Scientist: The target is a PepSY domain-containing protein from Hyphomicrobiales, possibly a single domain of it. Its site spans a helix, a neighbouring strand and a loop, and our binder is a 93-residue minibinder.

Target sequence: MRKLAAAALASILLAPPFAYADQPGPDWMPMDQVMAKVKQSGYSQVTKLEADDGRWEGEGIKDGKKMDFHADPRTGQITSEKQDD

Starting binder: SNVGGFHIASAEIFAKTRFDGPMILSVKMKDDDVSYVLQVNDKGKAVGVLFNSIEDLLDWLIDNKIDDEDVLEEFREVAEELIKELEERRAAQ

Colleague: Every structure and binding effect here is computed, not measured. The binder's fourth strand pairs with the target strand, while its other strands face the target helix. Each variant is compared with the parent sequence, the best design up to that point.

Scientist: What does I8Y/L50E do, in the binder's first and fourth strands?

Colleague: It ranks far lower, with no reliable binding pose. Binder I8 rests against target D32, and binder L50 against target M35, K39 and V46. A charge in that largely hydrophobic patch is plausibly costly, though either change could be responsible.

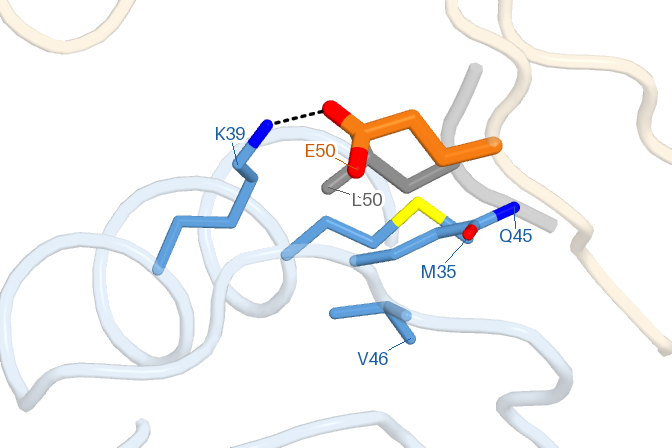
L50E beside target M35, K39 and V46, with the old side chain gray, the new one orange and target residues blue. Here and below, any dashes link polar atoms that lie close in one sampled model; some don't hold up in repeat predictions, and the text doesn't count them.

Scientist: And I24L/V37R, in the second and third strands?

Colleague: Predicted affinity falls sharply, and the binder's placement becomes uncertain. Binder I24 has no stable target contact, but V37 sits against target D32 and M35. Arginine may be too large there, despite the nearby acid.

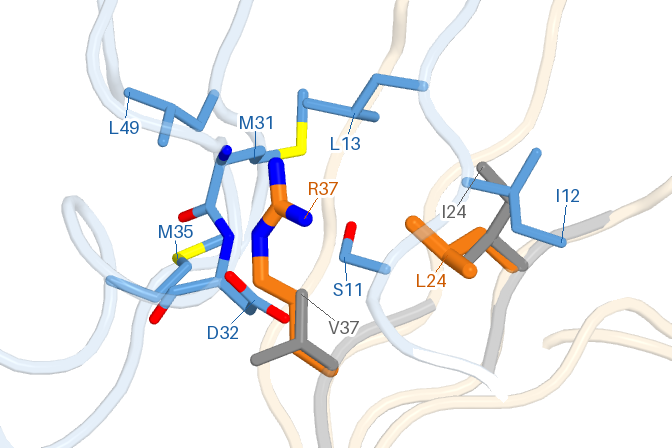
I24L/V37R overlaid on the parent pose, near target M31, D32 and M35.

Scientist: What about V49S, in the fourth strand?

Colleague: It ranks much lower, without a dependable pose. Binder V49 leans on target T47. Serine offers less packing surface and favors strands less, which may matter in this parent sequence.

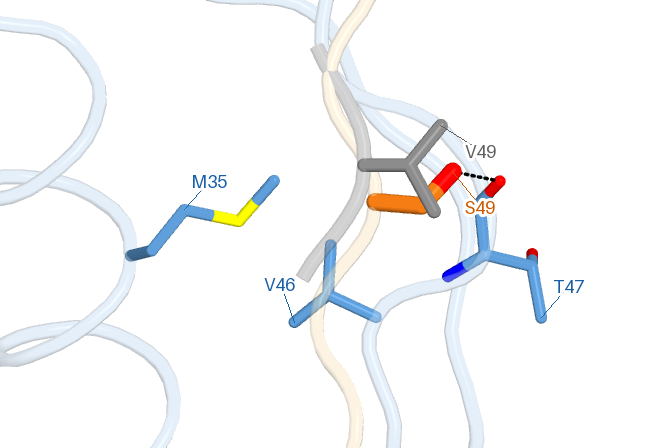
V49S with target M35, V46 and T47.

Scientist: How does V37M/A46Q fare, in the third and fourth strands?

Colleague: Predicted affinity falls steeply, and no clear complex emerges. Binder A46 touches target Q23 and makes backbone hydrogen bonds with target D22 and A51. A longer side chain could cause crowding there or at binder position 37.

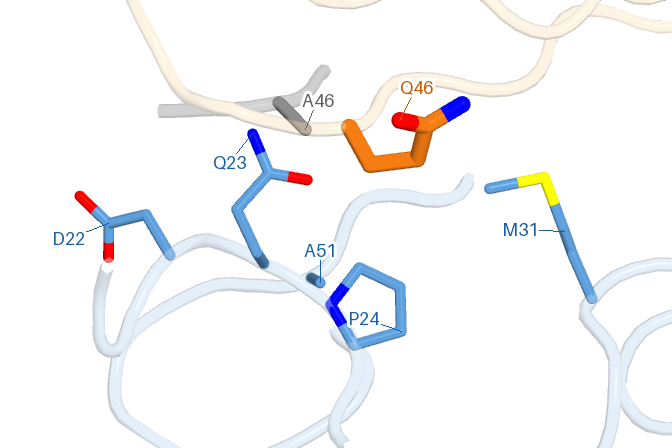
A46Q with target D22, Q23 and A51.

Scientist: And the fourth-strand neighbours A46K/V47D?

Colleague: They rank far lower, leaving the pose unresolved. Binder V47 lies against target K48 and E50. Aspartate might repel that glutamate, or lysine might disturb the backbone pairing at binder position 46.

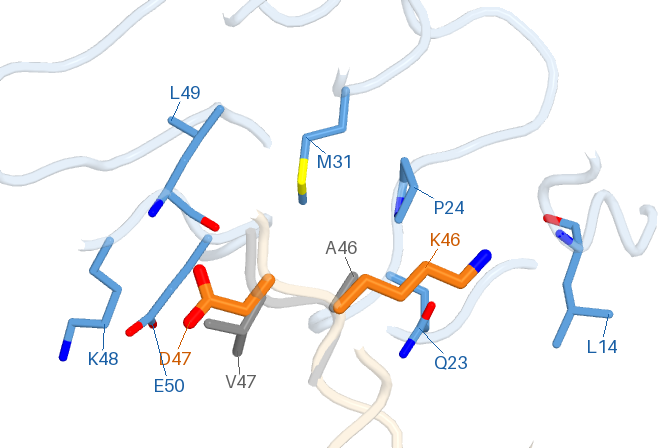
A46K/V47D overlaid on the parent pose, near target Q23, K48 and E50.

Scientist: What happens with D33E, in the third strand?

Colleague: Predicted affinity rises, and D33E joins the parent sequence. Both acids form a salt bridge with target K39. Glutamate's extra methylene may let it reach that lysine more comfortably.

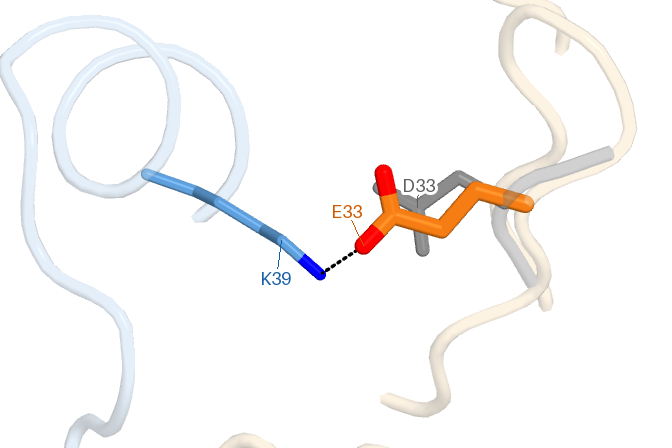
D33E beside target K39, with the old binder overlaid on the new pose.

Scientist: What about Q39W/V47M, in the third and fourth strands?

Colleague: That variant ranks far lower and cannot be placed reliably. Binder Q39 contacts target M31, while binder V47 now only grazes target M31, K48, L49 and E50. Added bulk at either position may obstruct the fit.

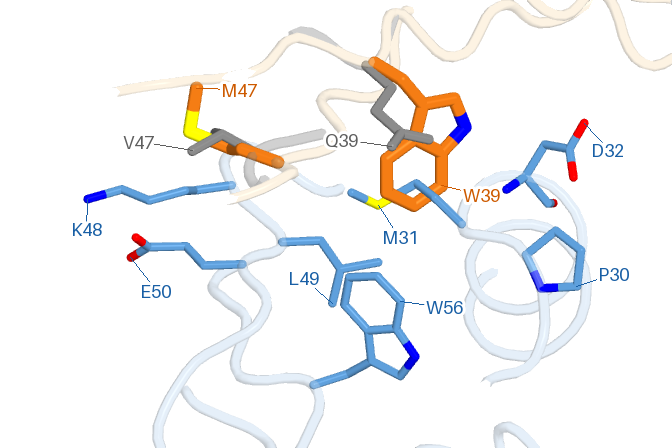
Q39W/V47M overlaid on the parent pose, near target M31, K48 and E50.

Scientist: And F6Y/S26R, in a loop and the second strand?

Colleague: Predicted affinity falls a long way, with no trustworthy pose. Binder F6 rests on target A36 and Q40, and binder S26 hydrogen-bonds to target D32. Arginine may not fit where serine does, though tyrosine's added hydroxyl could also contribute.

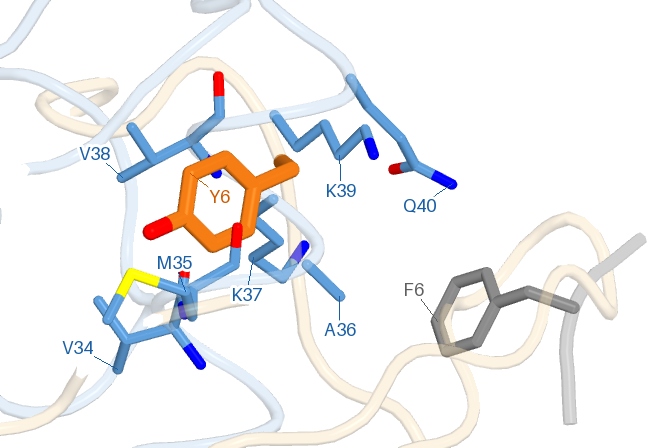
F6Y overlaid on the parent pose, near target A36, K39 and Q40.

Scientist: How does S10E do, in the first strand?

Colleague: It ranks lower. Binder S10 only brushes target D32, whereas glutamate brings a like charge close, suggesting repulsion. The pose shifts, and binder E10 and E74 gain hydrogen bonds to the backbone of target A5 and M1, respectively. However, binder S26 loses target D32, and binder F6 loses target A36.

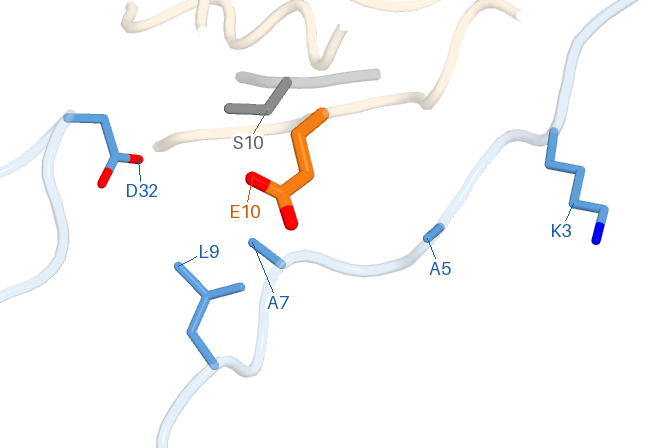
S10E with target A5 and D32.

Scientist: What about V37L, in the third strand?

Colleague: Predicted affinity falls sharply, and the docking becomes uncertain. Leucine is still hydrophobic, so the space against target D32 and M35 seems to select for valine's size and shape.

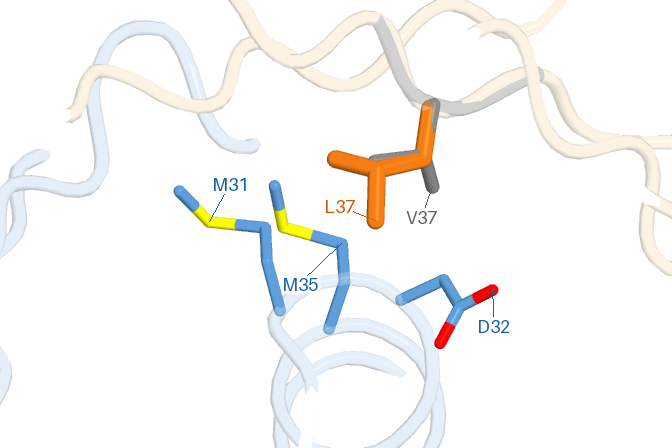
V37L overlaid on the parent pose, near target M31, D32 and M35.

Scientist: And G48N, in the fourth strand?

Colleague: It ranks much lower, with no settled pose. Binder G48 pairs with target L49 through the backbone, and a side chain probably hinders that close approach.

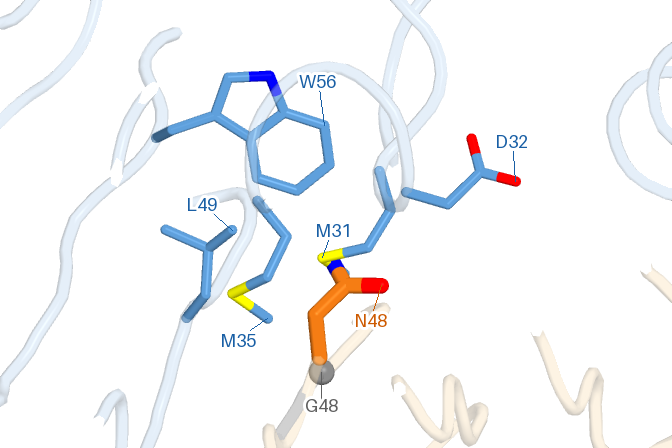
G48N overlaid on the parent pose, near target M31, M35 and L49.

Scientist: What does A9E/K45F do, in the first and fourth strands?

Colleague: There is a large fall in predicted affinity, and no credible pose. Binder A9 has no consistent target contact, but K45 forms salt bridges with target E50 and D52. Phenylalanine cannot keep those, and the new glutamate might separately disturb the binder's fold.

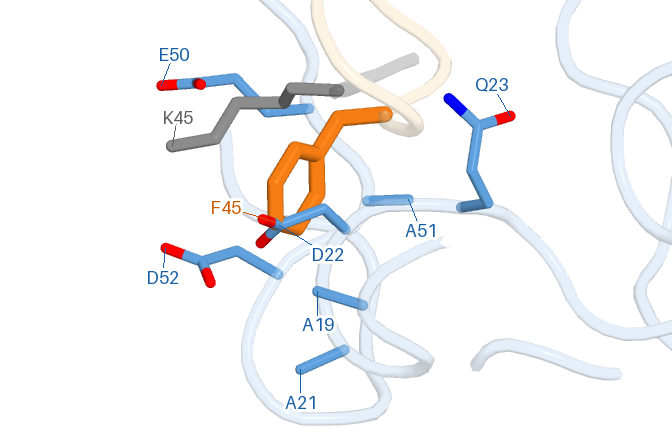
K45F overlaid on the parent pose, near target D22, E50 and D52.

Scientist: And V37A, in the third strand?

Colleague: It ranks far lower. Alanine hardly reaches target D32 and M35, and binder A46 loses its contact with target Q23 and its backbone bond to target A51. Alongside V37L, this suggests valine fills the space without crowding it.

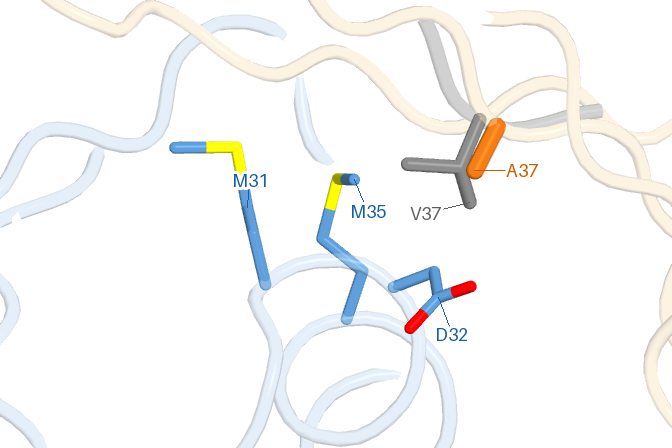
V37A with target M31, D32 and M35.

Scientist: How about P22W, in a loop?

Colleague: Predicted affinity falls steeply, leaving no reliable pose. Binder P22 has no lasting target contact, so the contacts don't explain this.

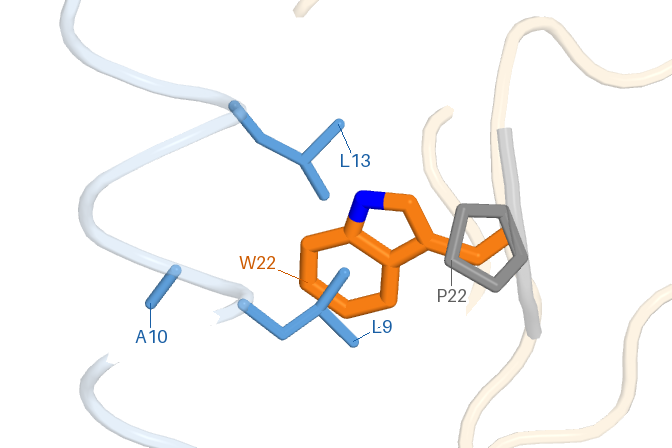
P22W overlaid on the parent pose, near target L9, A10 and L13.

Scientist: And E12Y, in the first strand?

Colleague: The variant ranks much lower. Binder E12 skims target A5, tyrosine finds no stable partner, and the pose moves. So faint a contact hardly accounts for the loss.

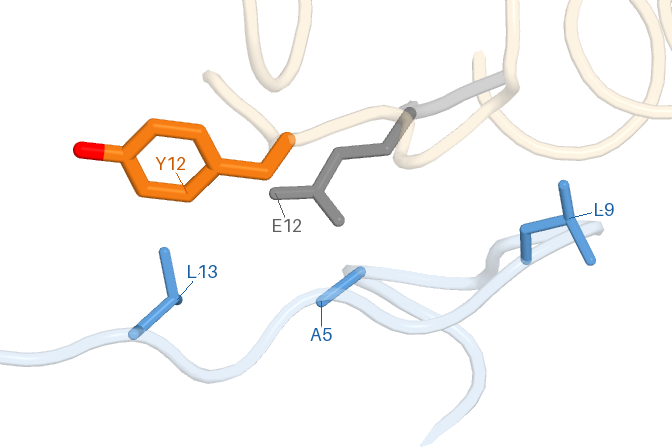
E12Y with target A5, L9 and L13.

Scientist: What about A46L/G48A, in the fourth strand?

Colleague: It ranks far lower and has no dependable placement. Both original residues bond to the target backbone, so enlarging either could pry the paired strands apart.

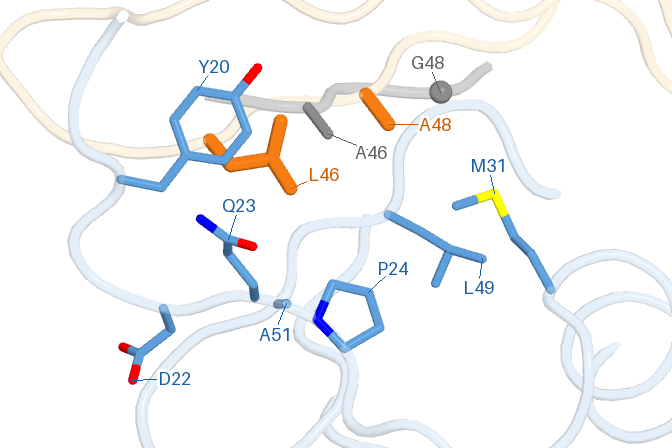
A46L/G48A with target D22, L49 and A51.

Scientist: And G4D/G48A, in a loop and the fourth strand?

Colleague: Predicted affinity falls heavily, again without a clear pose. Binder G4 only grazes target Q40. Every variant replacing binder G48 loses ground, which points toward that glycine, although G48A is not isolated.

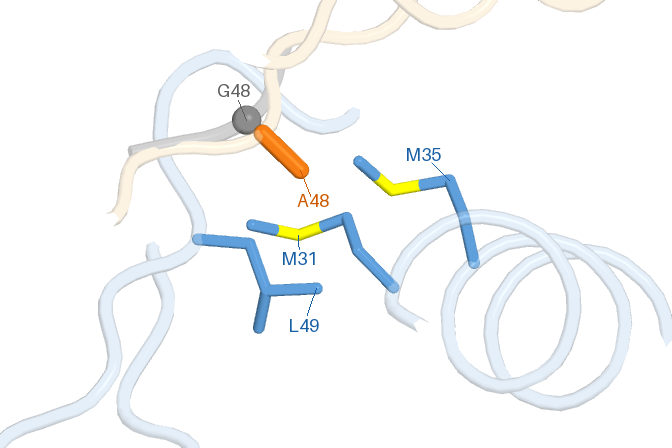
G48A overlaid on the parent pose, near target M31, M35 and L49.

Scientist: How does E85I fare, in the second helix?

Colleague: It ranks much lower, and the pose shifts. Neither side chain keeps contact with the target, so the contacts offer no explanation.

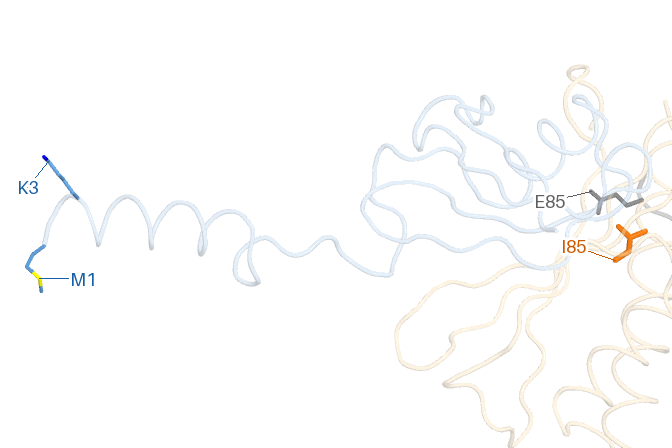
E85I with target M1 and K3.

Scientist: What about K28L/V49S, in the second and fourth strands?

Colleague: Predicted affinity rises greatly, and both changes enter the parent sequence. Binder K28 touches target A36, while leucine also reaches target M35, suiting that nonpolar stretch of helix. At binder position 49, packing against target T47 gives way to a hydrogen bond with its backbone. The pose shifts: binder F6 and S35 gain contact with target K39, while binder A46 loses its backbone bond to target D22 and its contact with target Q23.

V49S alone ranks far lower in the starting binder, so its effect may depend on context. That binder also lacks D33E, and K28L never appears alone, so the gain belongs to the pair.

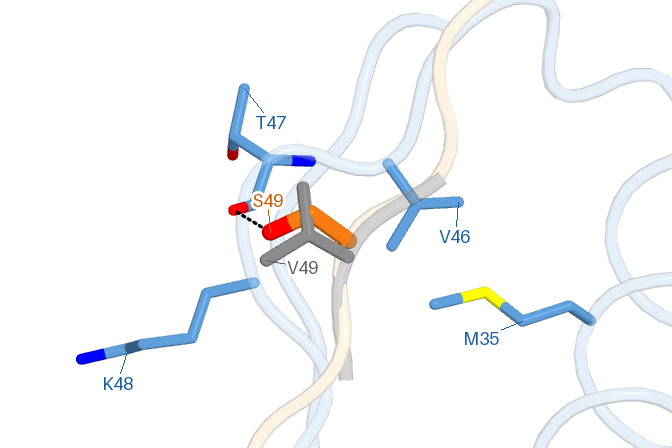
V49S with target V46, T47 and K48.

Scientist: Which design ranks highest overall?

Colleague: The one carrying K28L/D33E/V49S, which ranks far higher than the start and has a confidently predicted interface.

Final binder: SNVGGFHIASAEIFAKTRFDGPMILSVLMKDDEVSYVLQVNDKGKAVGSLFNSIEDLLDWLIDNKIDDEDVLEEFREVAEELIKELEERRAAQ

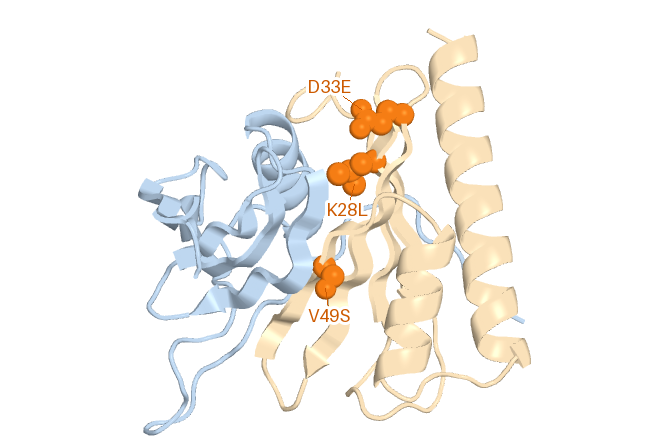
The final complex, with the target pale blue, the binder pale orange and the K28L/D33E/V49S side chains as orange spheres.

Scientist: So what does this target want from a binder?

Colleague: The predictions favor close strand pairing, with binder G48 and L50 bonded to the backbone of target L49 and V46, and a small alanine at binder position 46. They favor hydrophobic side chains around target M35: valine specifically at binder position 37, leucine at 50, and leucine at 28 together with serine at 49.

Polar contacts flank that patch. Target K39 meets binder E33, preferred over aspartate, and hydrogen-bonds with binder S35 and N52, while target D32 takes a hydrogen bond from binder S26.

The predictions disfavor an acid beside target D32, a larger or smaller residue at binder position 37, and added bulk where the backbones pair. They also favor keeping binder E12, P22 and E85, so a position with little target contact is not necessarily free to change.